Designing a minibinder against a lysozyme

The target is lysozyme from Mucilaginibacter.

Target sequence: MVKRQRRDAGVWTIGYGSIRYHDGKQVKPGDQLASEVQADALFRNTMGQYEDAVNQAVKVPLTQNQFDALVSFTYNEGTGALQGSTLLVKLNEKNYTEAAAHFLAWDKITDPKTGNKIICDTLVQRRREESQLFLAA

Starting minibinder sequence: MTKEELRRKLKRQARIYILLKILEYRESGKELTEEEFEDYVKEAMRPVREKAGATDEDYEEFLKEMKKLKKV

The predicted pose of the binder on its target:
């Protein structure tokens, strides 16, 4: 459900993976259609922000697969991560192969015990799948 | 925005939704059954059908594309 621990987990839980209203009230059986409409609208509005960030940052042509991979990355890591990435630099040089490889650099979380960056296996797998999708174009 | 432009936009968002579901299941190690997958595709396409006039043929083509995406 929530993929990034340092994000607003409450908003994500309510809007996408939760069947609760924003005021904390539990969804009742008669509310199912309204809940689905609310979740869909929140998802599409949220994705719009990340789609816009990709469209604004990338200055070269993208296939559908490349766009989707970048939106997935940006959603998971944040717009600041995209904007500051070597991935974006290589991509805007039309170096698509090198850009794909730079997804893999984003594989760490902050260890709450030490404050140090450590490799997160789930991020490693996610970055690989995003890179593979990017290259499948 | 034309209805066709809206349809393309909503389909793109539906693709992203399905991609995120695929990644979520792979990350958790949970198997995404054919039935569950098709249910997600159906739900993702519902706004495209209701708001942008996507046809049954559009749905079947989208489902084929999403099955291909699932294999990547």
């Amino acid at each position: 459900m929530v993929k990034r621990q340092r994000r607003d987990a409450g908003v994500w839980t309510i809007g996408y993976g939760s069947i609760r209203y924003h005021d904390g009230k539990q969804v009742k059986p008669g509310d199912q259609l309204a809940s689905e409409v609310q979740a869909d609208a929140l998802f599409r509005n949220t994705m719009g922000q990340y789609e816009d960030a990709v469209n604004q940052a990338v200055k070269v042509p993208l296939t559908q697969n490349q766009f989707d991979a970048l939106v997935s990355f940006t959603y998971n890591e944040g717009t600041g991560a995209l904007q500051g990435s070597t991935l974006l630099v290589k991509l805007n040089e039309k170096n698509y192969t090198e850009a794909a490889a730079h997804f893999l650099a984003w594989d760490k979380i902050t260890d709450p015990k030490t404050g140090n960056k450590i490799i997160c296996d789930t991020l490693v797998q996610r970055r690989r799948e995003e890179s593979q999708l990017f290259l499948a174009a | 925005m034309t209805k066709e432009e809206l349809r393309r936009k909503l389909k793109r968002q539906a693709r992203i939704y399905i991609l995120l579901k695929i990644l979520e299941y792979r990350e958790s190690g949970k198997e995404l059954t054919e039935e569950e997958f098709e249910d997600y595709v159906k739900e993702a396409m519902r706004p495209v059908r209701e708001k942008a006039g996507a046809t049954d043929e559009d749905y079947e083509e989208f489902l084929k594309e999403m099955k291909k995406l699932k294999k990547v």

All the structures and binding effects that follow are predicted by computation, and none has been measured.

What happens in the first trial, when I16L and L20F go into the binder's first helix together? The design is predicted to bind better, and it becomes the current lead. I16 lies against the target's M47, E51 and V71, while leucine keeps E51 and V71 and trades M47 for F43 and D68. F20 meets the same target residues as L20, namely F43, M47, S72 and Y75, and its larger ring may fill this mostly hydrophobic patch more completely. The binder also shifts on the target, and since the replacements come together, neither can claim the gain alone.

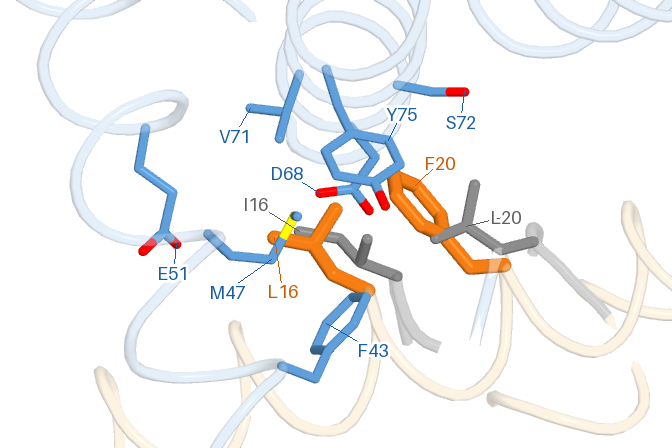
I16L and L20F beside target F43, M47, E51, D68, V71, S72 and Y75, with old side chains gray, new ones orange and target residues blue. The close-ups each come from a single predicted structure, whose polar contacts are dashed; the text follows the consensus of the predictions, so the two can differ.

How does the current lead respond to R12H in the first helix, paired with L69W in the third? Predicted affinity is far lower, and both are dropped. R12 rests on the target's F67, and L69 grazes its L133. The variant cannot be placed on the target with confidence, so there are no new contacts to inspect. Histidine's shorter reach or tryptophan's bulk could each be responsible.

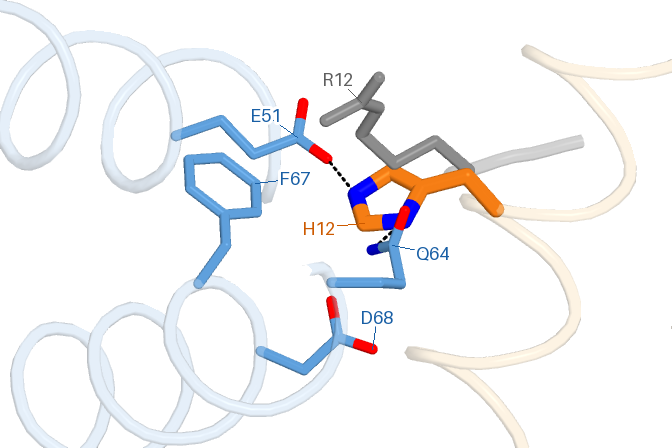
R12H with target E51, Q64, F67 and D68.

What does an aromatic ring do in place of a first-helix glutamine, as in Q13F? It is computed to be unfavorable, so glutamine stays. Q13 leans on the target's R44 and hydrogen bonds to its E51. Phenylalanine contacts target F43 and R44 but cannot make that bond. The binder moves as well, losing the backbone hydrogen bonds that link its L10 and A44 to target R44. The added packing apparently fails to repay these polar losses.

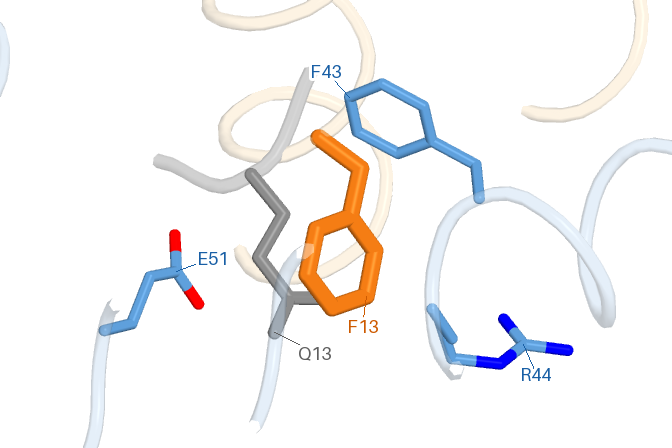
Q13F near target F43, R44 and E51.

Does it matter which positive residue the first helix carries, as in R15K? This replacement is predicted to be strongly deleterious and is discarded. R15 touches the target's Q64, hydrogen bonds to N65 and forms a salt bridge with D68, whereas with lysine no reliable binding arrangement emerges. Charge alone seems insufficient, perhaps because arginine's broad, flat end offers packing and hydrogen bonding that lysine cannot reproduce.

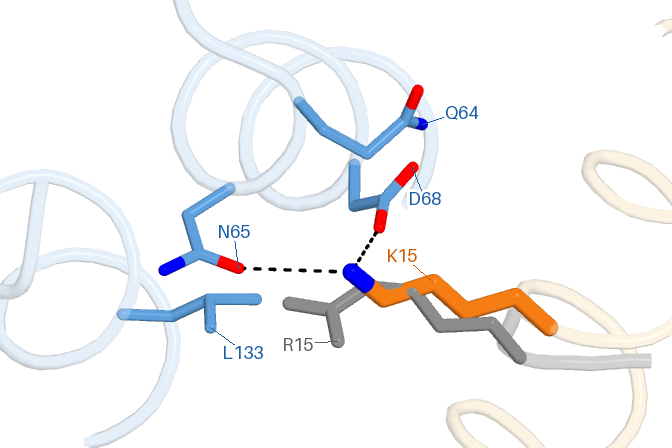
R15K alongside target Q64, N65, D68 and L133.

And one helical turn along, what of L19M? The design is predicted to bind much worse, and leucine is retained. L19 sits against the target's D68 and L133. Methionine keeps both and adds S72, so the contacts do not explain the loss. Possibly the branched, less flexible leucine fits this spot more closely.

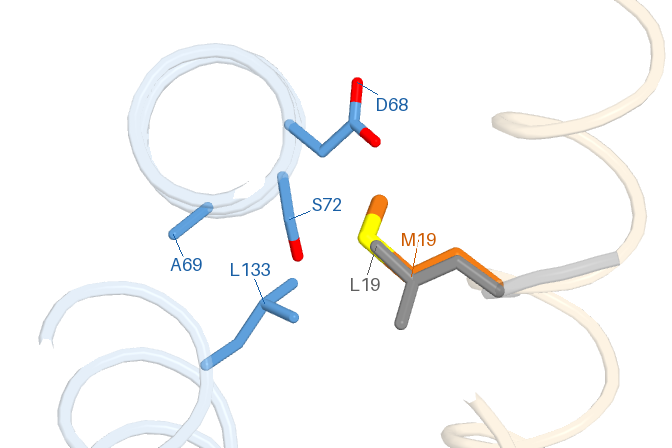
L19M among target D68, A69, S72 and L133.

What comes of K70Y, near the end of the binder's third helix? Predicted affinity is higher, and Y70 joins L16 and F20 in the current lead. The lysine has no lasting contact with the target, while tyrosine just brushes target L133. The binder resettles, bringing its L23 against target R126 and its L69 against L133. It gives up the hydrogen bonds from its L10 backbone to target R44 and from its Q13 to target E51, along with the contact of its V72 with L133. The gain may owe more to this repositioning than to the tyrosine's light touch.

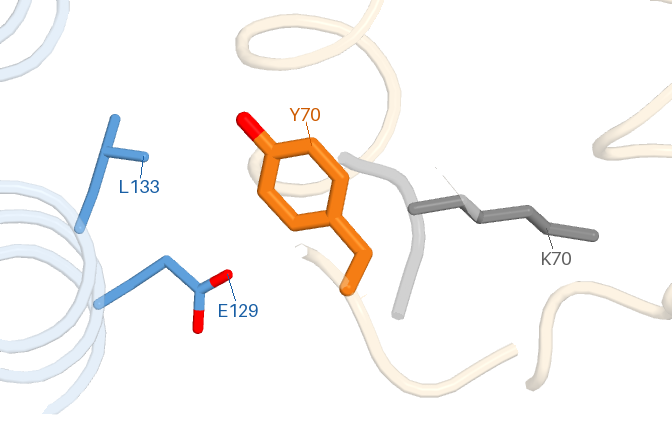
K70Y with target E129 and L133.

Suppose L16V and Y70E are now made together: how does the design fare? The pair is computed to be highly unfavorable and is left behind. In the current lead, L16 nestles among the target's F43, E51, D68 and V71, and Y70 skims L133. The variant has no dependable placement. Valine may be too short for its site, or glutamate may be ill suited beside a nonpolar residue, but this trial cannot separate the two.

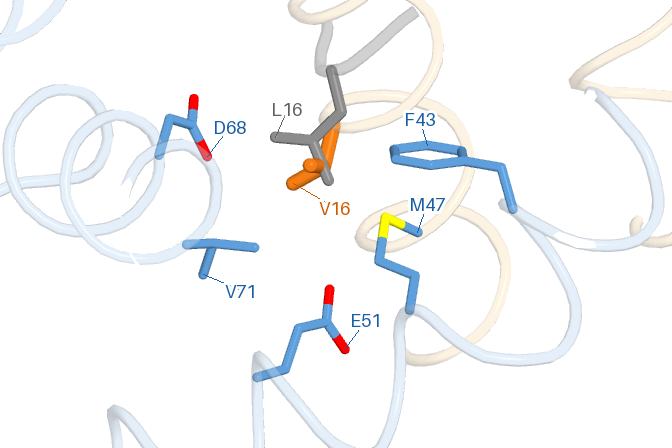
L16V amid target F43, M47, E51, D68 and V71.

What if binder position 15 takes a small polar side chain, R15S? Predicted affinity is much lower, so arginine remains. At this stage R15 simply lies against the target's Q64. Serine hydrogen bonds to that residue, but the binder shifts and its L16 loses touch with target E51. A close approach of negative charges, binder E43 and target D40, also disappears without rescuing the design. A new hydrogen bond does not appear to make up for a long side chain here.

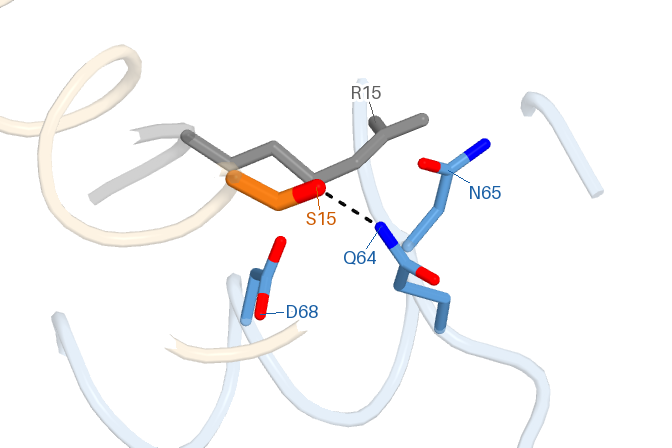
R15S next to target Q64, N65 and D68.

Where does the mid-sized asparagine of R15N fall? It too is predicted to bind far worse, and the current lead stands. Asparagine contacts target Q64 just as arginine does, which leaves the drop unexplained. Taken with lysine and serine, it suggests that this position needs arginine's combination of length, shape and charge.

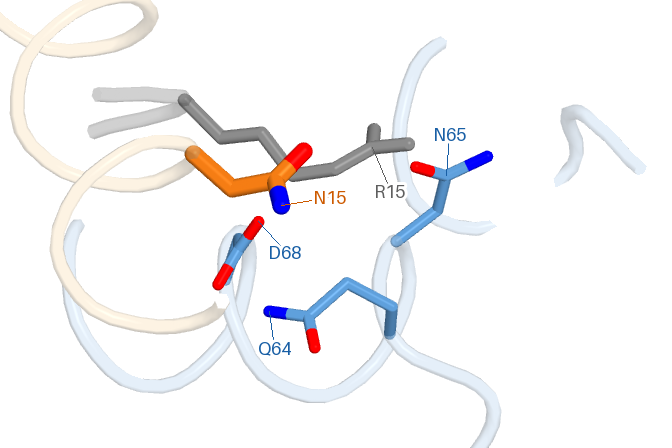
R15N facing target Q64, N65 and D68.

What is the effect of I22D, further along the first helix? It is predicted to be very deleterious and is not kept. I22 makes only glancing contact with the target's E129. Aspartate brings a negative charge close to that glutamate, and the binder changes position. Repulsion is a likely cause, and aspartate's low tendency to form helices may add to it.

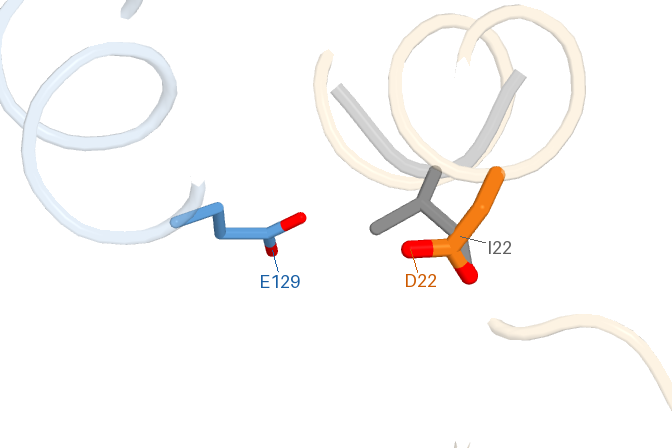
I22D beside target E129.

How about a positive charge near the target's D68, through L19R? The replacement is computed to be strongly unfavorable, and L19 stays. Leucine's packing against target D68 and L133 gives way to a complex that cannot be modelled with confidence. Because uncharged methionine also fares badly here, leucine's particular shape is a better shared explanation than charge.

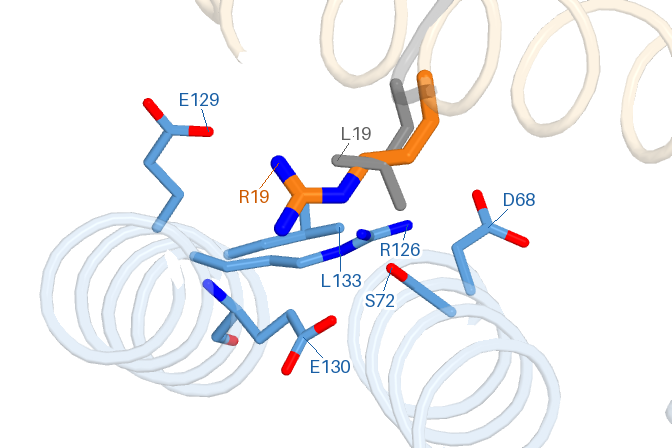
L19R with target D68, S72, R126, E129, E130 and L133.

What follows when L16N in the first helix is combined with E43L in the second? The design is predicted to bind much worse, and neither replacement is carried forward. L16 contacts the target's F43, E51, D68 and V71, while the binder's E43 lies near the like charges of target E36 and D40. The variant finds no trustworthy position. Any relief of repulsion may be outweighed by putting a polar amide in a partly hydrophobic site, although neither change is tested alone.

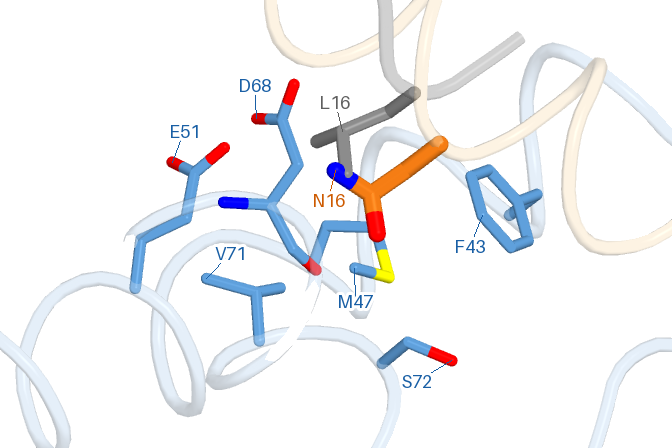
L16N among target F43, M47, E51, D68, V71 and S72.

What happens when a first-helix tyrosine becomes arginine, Y17R? Predicted affinity is far higher, and this design takes over as the current lead. The binder's Y17 rests against the target's Y16 and F43, and arginine keeps only F43. Elsewhere, binder L16 loses contact with target E51, and binder E43 no longer sits close to target D40. A positive charge near that acidic part of the target, together with less repulsion, may help. No new salt bridge appears, however, and the contacts alone do not account for so large a gain.

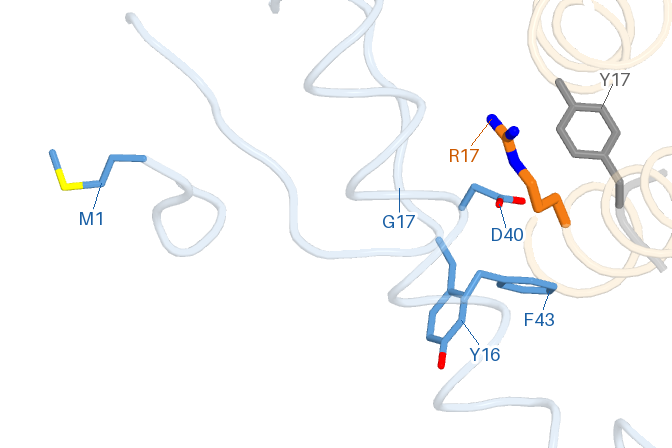
Y17R near target M1, Y16, G17, D40 and F43.

How do Q13V and R17N, a helical turn apart, work as a pair? They are predicted to be deleterious, so Q13 and R17 remain. Valine turns glutamine's faint contact with the target's F43 and R44 into firmer packing, asparagine still meets F43 as arginine does, and the binder shifts. These contacts offer no clear reason for the decline. Losing arginine's charge and reach is plausible, but valine could also contribute.

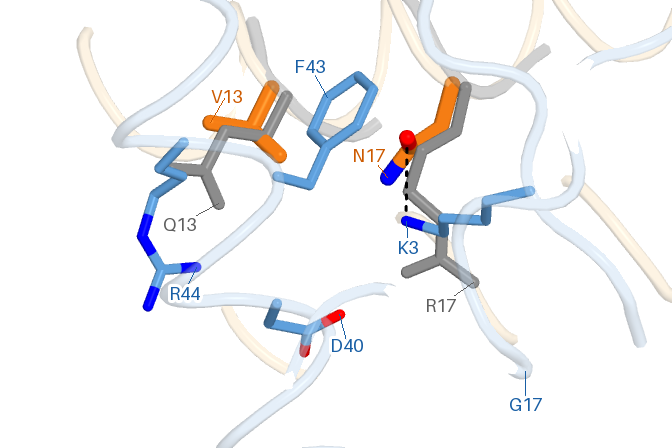
Q13V and R17N with target K3, G17, D40, F43 and R44.

What does removing a negative charge from the second helix do, as in D39S? It is predicted to be roughly neutral, and the current lead is unchanged. Neither aspartate nor serine engages the target consistently, which fits a position that has little part in the interface.

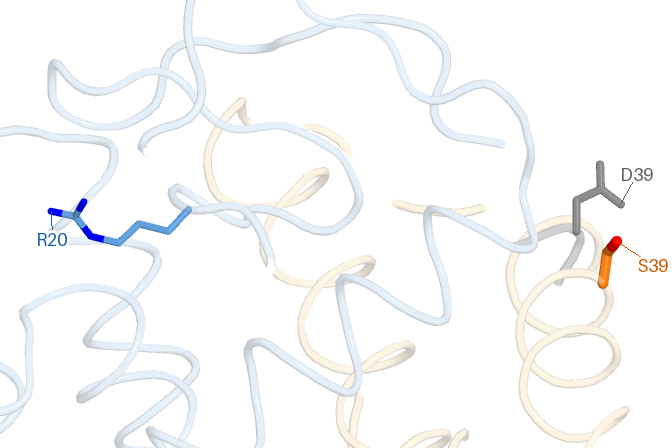
D39S and target R20.

And what does a large ring do one turn further on, with E43W? Predicted affinity is about the same, and the replacement is not adopted. In the current lead, binder E43 has no persistent target contact. Tryptophan lies against the target's E36 and hydrogen bonds to it, while binder R17 gains contact with target D40. Why these additions bring no clear benefit is not evident from the contacts.

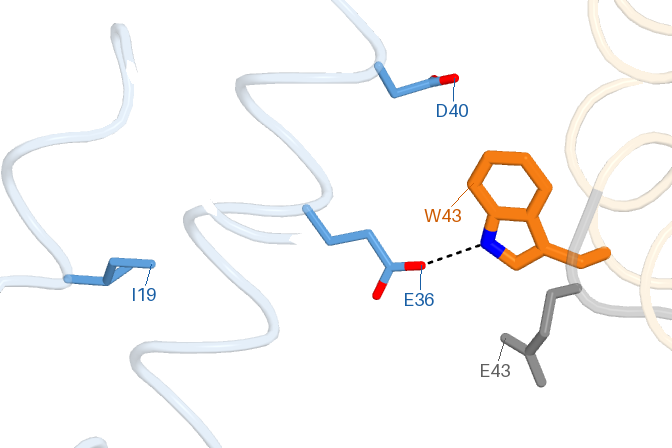
E43W alongside target I19, E36 and D40.

The best design overall therefore carries I16L, Y17R, L20F and K70Y. It is predicted to bind far better than the starting design, and its interface is modelled with confidence.

Final minibinder sequence: MTKEELRRKLKRQARLRILFKILEYRESGKELTEEEFEDYVKEAMRPVREKAGATDEDYEEFLKEMKKLYKV

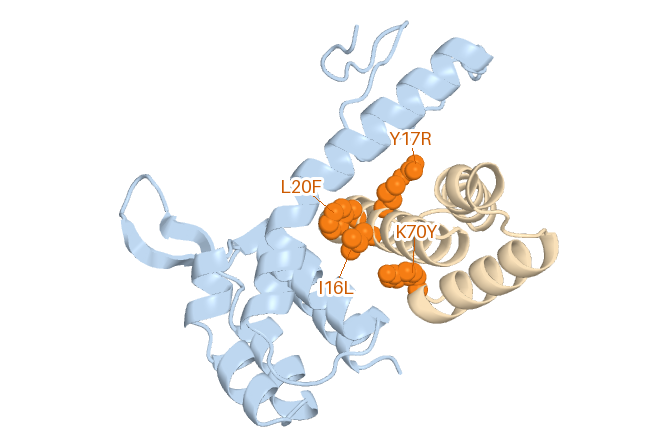
The whole final complex, with the target pale blue, the binder pale orange and the side chains that differ from the start as orange spheres.

What, then, does this target want from a binder? The predictions favor an interface carried mainly by the first helix, with a hydrophobic center. Binder L16 meets target F43, D68 and V71, and binder F20 meets target F43, M47, S72 and Y75, with the evidence supporting these two as a pair. Binder position 19 favors leucine against target D68 and L133, and binder L23 extends the packing to target R126 and E129.

Around that center, the predictions favor long, charged side chains, especially arginine at binder positions 15 and 17, beside target Q64 and F43 respectively. Modelled salt bridges join binder R12 to target E51, R26 to target E129, E27 to target R126, and the second helix's R46 to target E36. On the third helix, L69 lies against target N65 and L133, and tyrosine is preferred to lysine at position 70.

The predictions argue against lysine, serine or asparagine at binder position 15, methionine or arginine at 19, phenylalanine at 13, and aspartate at 22 beside target E129. Smaller or polar residues at binder position 16 are also suspect, though they appear only in paired trials. The single replacements tried at binder positions 39 and 43 make little difference, and added contacts alone are no assurance of higher predicted affinity.